Designing a minibinder for an archaeal HEPN domain

The target is a HEPN domain-containing protein from a Euryarchaeota archaeon.

Target sequence: MAIRPETKVWWGQAQRDFAIARLTHGERAYDAAVFFCEQASQKALKALILHRTAKMPPRIHNLPELGRLVGVPAKLSRFLAELQPHYIRTRYPDAAGAVTNKIYDGRLSLHFQRGTEKVLDWVRSRLR

Starting binder: YSEEARYLIRQVFTSDFPSEYFRKLIDKARENPEFAKEAIKVLREEGYSESLVRLVKRIRRRAQ

The two are predicted to dock like this:
Amino acid sequence: MAIRPETKVWWGQAQRDFAIARLTHGERAYDAAVFFCEQASQKALKALILHRTAKMPPRIHNLPELGRLVGVPAKLSRFLAELQPHYIRTRYPDAAGAVTNKIYDGRLSLHFQRGTEKVLDWVRSRLR
Amino acid sequence: YSEEARYLIRQVFTSDFPSEYFRKLIDKARENPEFAKEAIKVLREEGYSESLVRLVKRIRRRAQ
Repeated sequence: MAIRPETKVWWGQAQRDFAIARLTHGERAYDAAVFFCEQASQKALKALILHRTAKMPPRIHNLPELGRLVGVPAKLSRFLAELQPHYIRTRYPDAAGAVTNKIYDGRLSLHFQRGTEKVLDWVRSRLR
Repeated sequence: YSEEARYLIRQVFTSDFPSEYFRKLIDKARENPEFAKEAIKVLREEGYSESLVRLVKRIRRRAQ
């Protein structure tokens, strides 16, 4: 099945978001890195939904639900559930800054980066 | 600068295409230290983390 132009857009944006996640992790901006991991995962799953259904992806931000719609393996489903809460956290004011920085460290950021890479790899294999 | 910085920062976290707005934000901060200064103020006003503020500060220093 040929990859539609719309699918290429969503997939390309997922890859760009992941590139930014790696960049921000390297600059020790770990909360931004996790934000971009969530964005990359979401767009990759939406790209696959579009690829399979020829329909615009749902306007939802629930990573576990997106994963179920495309049938991700159980291990990736658990990862998506772990990542999901961080979609919302980037929208809260961080007047103190220190609390957010203590939550998001390099270990957590790398964990999400590794899992997100696996999500992207799985989706890539399915876009063929 | 302040209105432009606010627009770009908000688009990063609300747009379907955050990476494009993030790159524009970083490129403009690299090109213009005064823009970088305003972007730091806006990041703090909007409540974004100090790690992002430090990133923009680092970019500003590298540009000088």

All structures and binding changes here are a model's predictions for each variant, not measurements.

What does R61K do in the binder's fourth helix, where the arginine has no lasting contact with the target? The variant ranks about the same, and the parent sequence stays. Lysine makes no steady contact either, so this exchange of positive side chains seems to matter little.

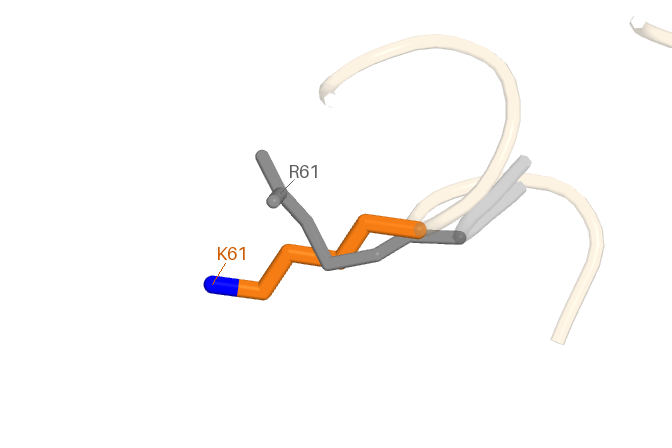
R61K has no target residue near enough to draw; close-ups show old side chains in gray, new ones in orange and target residues in blue. Here and below, any dashes link polar atoms that lie close in one sampled model; the discussion ignores those that don't recur across predictions.

How about A29V, at a second-helix alanine that also lies off the interface? Computed binding goes up, and this becomes the parent sequence. Valine makes no steady target contact, while binder S51 and L52 lose their packing against target A29 and A32, so the contacts do not explain the gain.

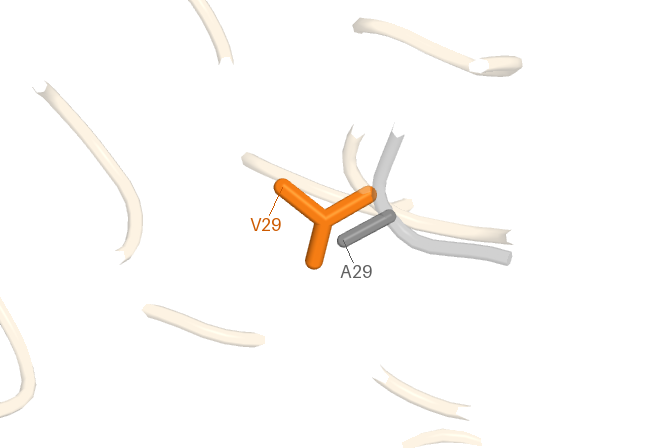
A29V, with no target residue close enough to show.

In the fourth helix, binder S51 hydrogen-bonds to target D31, so what follows from S51G? The variant ranks worse and is dropped. Glycine only grazes target E27, R28 and A29, and the pose shifts: binder V12, F13 and L52 gain packing, but L55 leaves target A29 and R62 loses its salt bridge to target E27. The serine hydroxyl probably helps hold this helix in place.

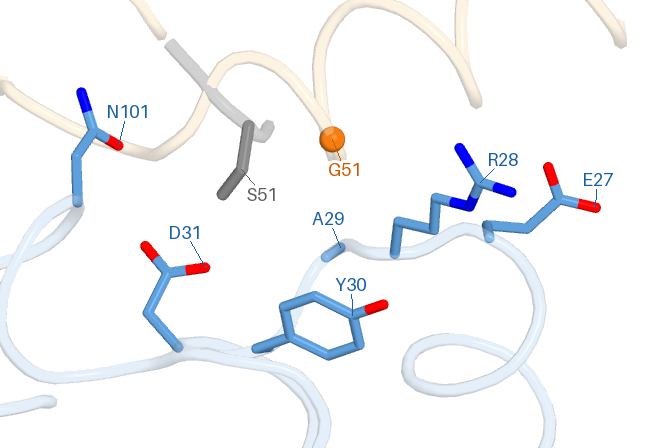
S51G near target E27, R28, A29, Y30, D31 and N101.

Binder S49, in a nearby loop, also hydrogen-bonds to target D31. How does S49N fare? It is far less likely to bind, by the model, and is not kept. Asparagine rests against D31 but bonds to target N101 instead. Although binder F13 and F17 gain contacts elsewhere, the longer side chain appears to fit this spot poorly.

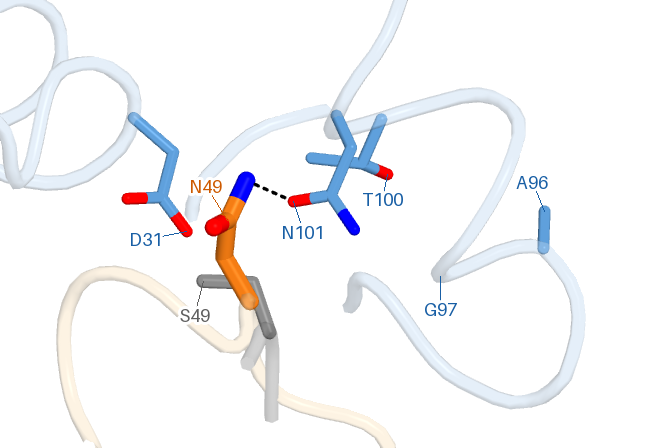
S49N near target D31, A96, G97, T100 and N101.

What happens with S19A, where the second-helix serine lies against target R16 and I20? The change is predicted to be helpful and joins the parent sequence. Alanine sits against target R16 and D17. Its methyl group may suit a close fit, and alanine generally favors a helix more than serine does.

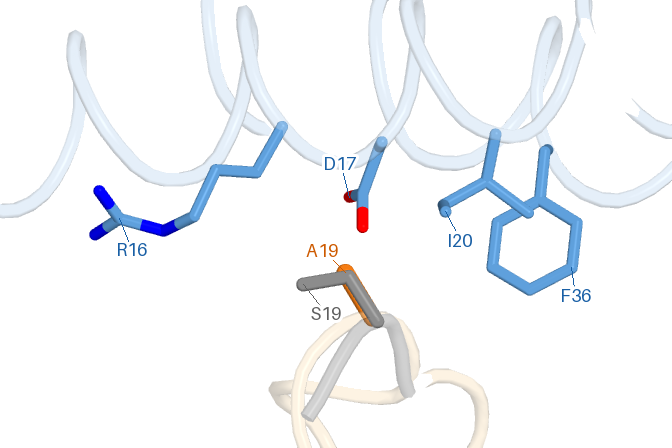
S19A beside target R16, D17, I20 and F36.

With A19 in place, what does S49N do to the serine that still bonds to target D31? Computed binding again falls steeply, and serine stays. This time asparagine keeps a hydrogen bond to D31 and presses against it and target T100. A bond alone is evidently insufficient; serine's small size or its geometry may be what counts.

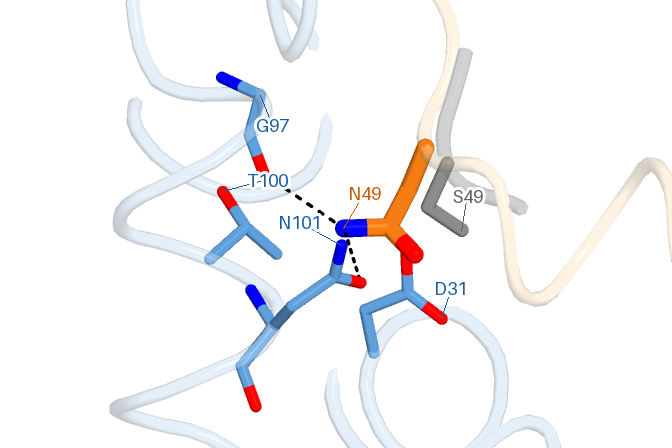
S49N with target D31, G97, T100 and N101.

What about A19M/E46D, given that binder A19 touches target R16 and D17, while E46 in the third helix just brushes target P93? The pair ranks far worse and is discarded. The binder takes a different pose, with M19 against target L23 and D46 making no steady contact. Methionine may be too large for the alanine's place, though the two changes cannot be separated.

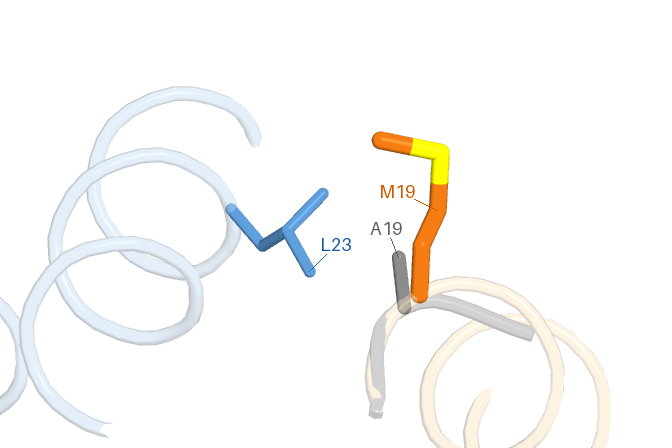
A19M near target L23, with the old binder overlaid on the new pose.

Binder R58, in the fourth helix, forms a salt bridge with target E27 and a hydrogen bond to its backbone. Where does R58H lead? Computed binding drops sharply, so arginine remains. Histidine hardly reaches E27, and being shorter and mostly uncharged, it probably cannot supply either interaction.

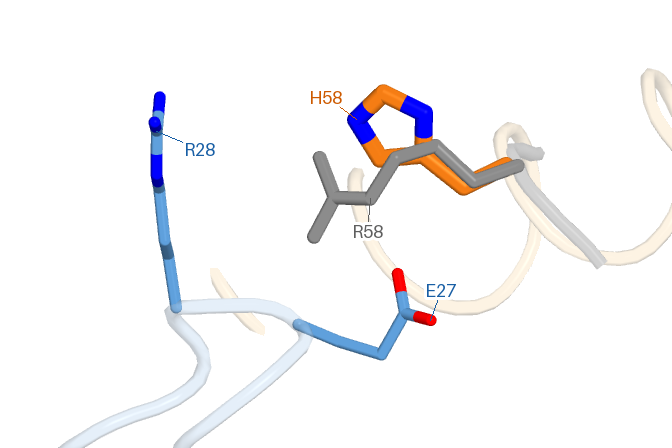
R58H beside target E27 and R28.

How does S51G/L55M do, replacing the serine bonded to target D31 and a fourth-helix leucine lying against target T24 and E27? It ranks worse and is set aside. Glycine loses the bond, and methionine keeps only the E27 contact. Binder L52 regains target A32, while E20 loses its salt bridge to target R16. Since S51G ranked worse alone, methionine's own effect is unclear.

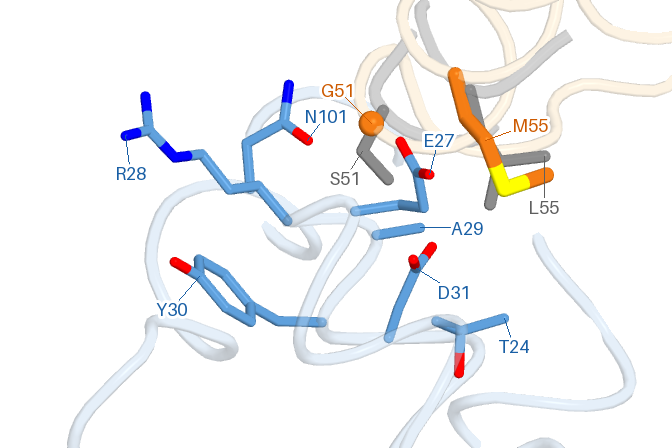
S51G/L55M among target T24, E27, R28, A29, Y30, D31 and N101.

Binder F22, in the second helix, nestles against target I20, T24 and F36. What comes of F22V? The change is predicted to be very harmful and is not carried forward. The model cannot place this binder with confidence. Valine is probably too small to cover the largely nonpolar patch.

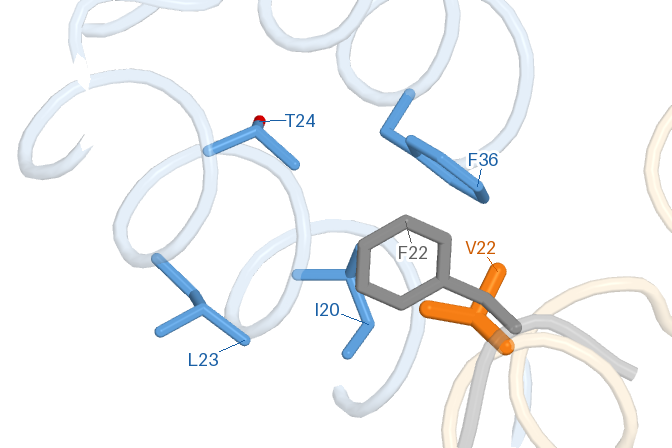
F22V with target I20, L23, T24 and F36.

And F22Y, at the same phenylalanine against the same patch? It is predicted to be harmless, with no clear gain, so the parent sequence stands. Tyrosine retains the contacts with target I20, T24 and F36. Together with the valine result, this suggests that a large ring matters and an added hydroxyl is tolerated.

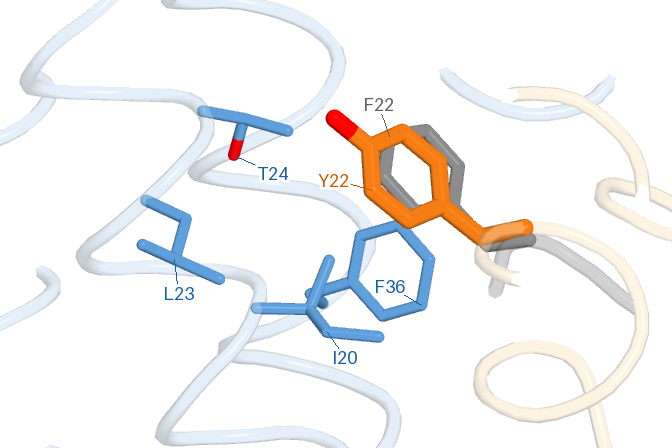
F22Y with target I20, L23, T24 and F36.

What is the effect of S15E/E20R, where binder loop residue S15 skims target Q39 and R91, and second-helix E20 forms a salt bridge with target R16? The variant is much less likely to bind, by the model, and is dropped. E15 only skims Q39, R20 finds no steady partner, and binder R58 loses its salt bridge to target E27. Placing a positive charge near R16 is a plausible cause, but S15E may contribute.

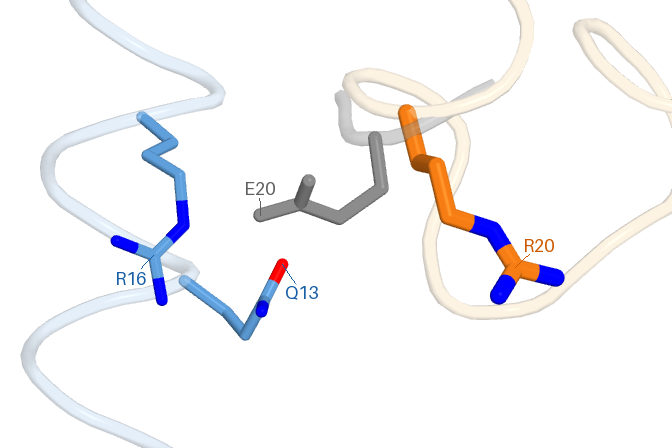
E20R near target Q13 and R16.

What does L55Y do on its own to the binder's contact with target T24 and E27? Computed binding goes down, and leucine is retained. Tyrosine lies against target E27 and A29, leaving T24. The bulkier ring may not fit where leucine does.

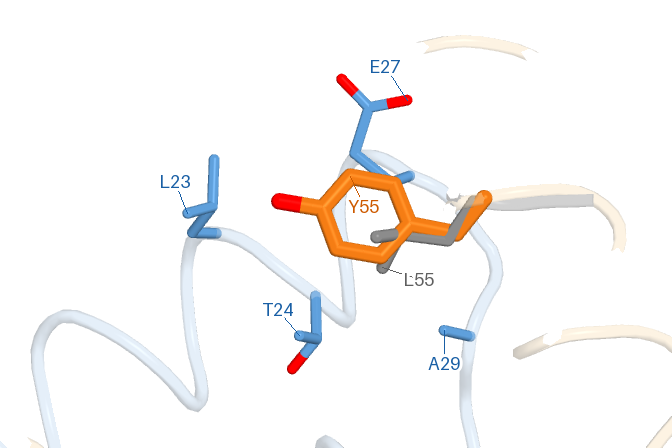
L55Y beside target L23, T24, E27 and A29.

Binder F13, in the first helix, touches target F35 and makes a backbone hydrogen bond to target R91, while R58 holds target E27. How does F13E/R58K rank? Far worse, so neither change is kept. E13 lies against R91 but loses both the F35 contact and the bond. K58 preserves the salt bridge without the bond to E27's backbone. Losing aromatic packing, arginine's extra bonding ability, or both could be responsible.

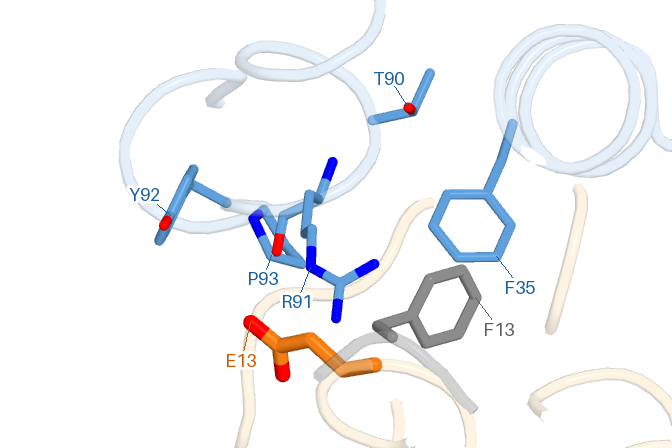
F13E near target F35, T90, R91, Y92 and P93.

What about S15G/E20D, at the serine skimming target Q39 and R91 and the glutamate paired with target R16? The variant ranks better and becomes the parent sequence. G15 just brushes Q39, while D20 keeps the salt bridge and adds a hydrogen bond to target Q13. Binder A19 gains a backbone bond to target D17, and binder R23 meets target I20. The shorter acid may seat the helix more closely, or glycine may ease the loop; neither is tested alone.

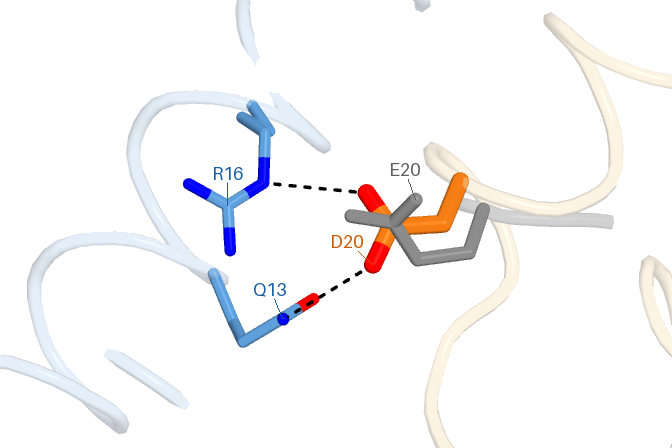
E20D beside target Q13 and R16.

Binder F17, in that same loop, rests against target Q13, so what does F17N do? Computed binding is essentially unchanged, and the parent sequence keeps phenylalanine. Asparagine hydrogen-bonds to Q13, apparently a fair trade for the ring's packing.

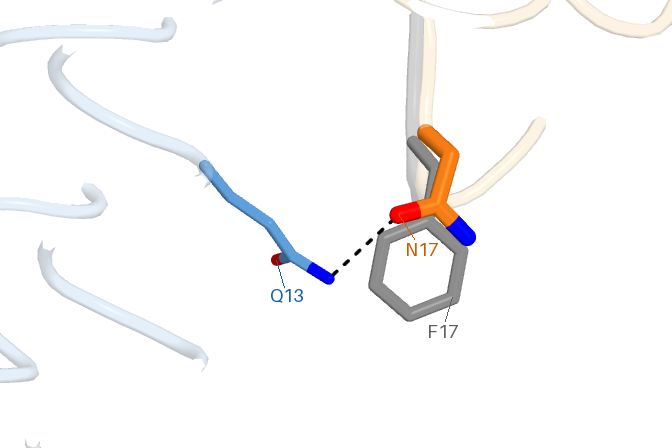
F17N beside target Q13.

In this parent sequence, binder S51 touches target A29 and bonds to target D31. What does S51G do here? It ranks worse once more and is left out. Glycine makes only faint contact with target E27, R28 and A29, again suggesting that the serine's bond matters.

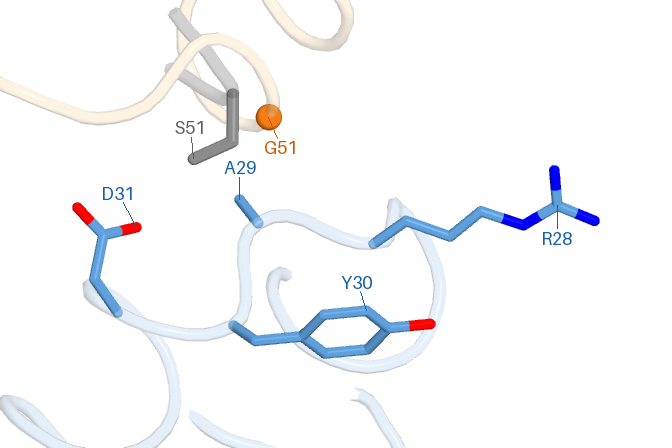
S51G near target R28, A29, Y30 and D31.

The best design carries S15G/S19A/E20D/A29V. It ranks far better than the start, and the model is confident of its interface.

Final binder: YSEEARYLIRQVFTGDFPADYFRKLIDKVRENPEFAKEAIKVLREEGYSESLVRLVKRIRRRAQ

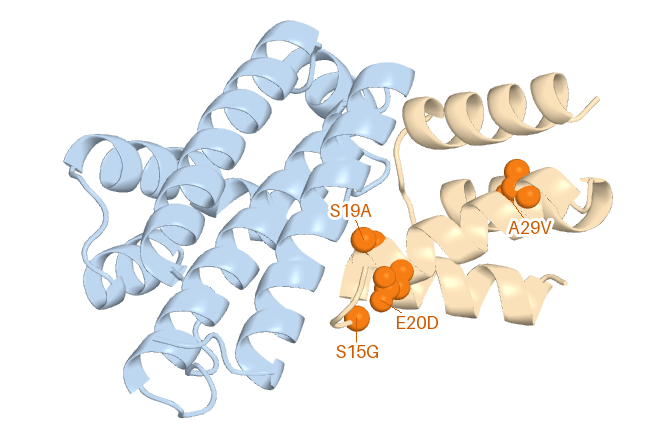
The final complex, with the target pale blue, the binder pale orange and the changed side chains as orange spheres.

The predictions favor a binder that covers the target's nonpolar patch and meets the charges around it. Binder position 22 wants an aromatic ring, phenylalanine or tyrosine, against target I20, T24 and F36. Binder V12, F13 and P18 extend that packing over target F35 and F36, though none is changed alone. Leucine at 55 suits target T24 and E27.

Among the polar contacts, the model favors arginine at binder position 58 for target E27, supported by R62, and serines at 49 and 51 for target D31. It also favors alanine at 19, and aspartate at 20, facing target Q13 and R16, together with glycine at 15. Valine at 29 is predicted to help for unclear reasons, while positions 17 and 61 tolerate the changes tried.

The predictions argue against valine at binder position 22, asparagine at 49, glycine at 51, tyrosine at 55 and histidine at 58. On the weaker evidence of paired changes, they also discourage bulk at 19, a positive charge at 20 and an acid in place of the ring at 13.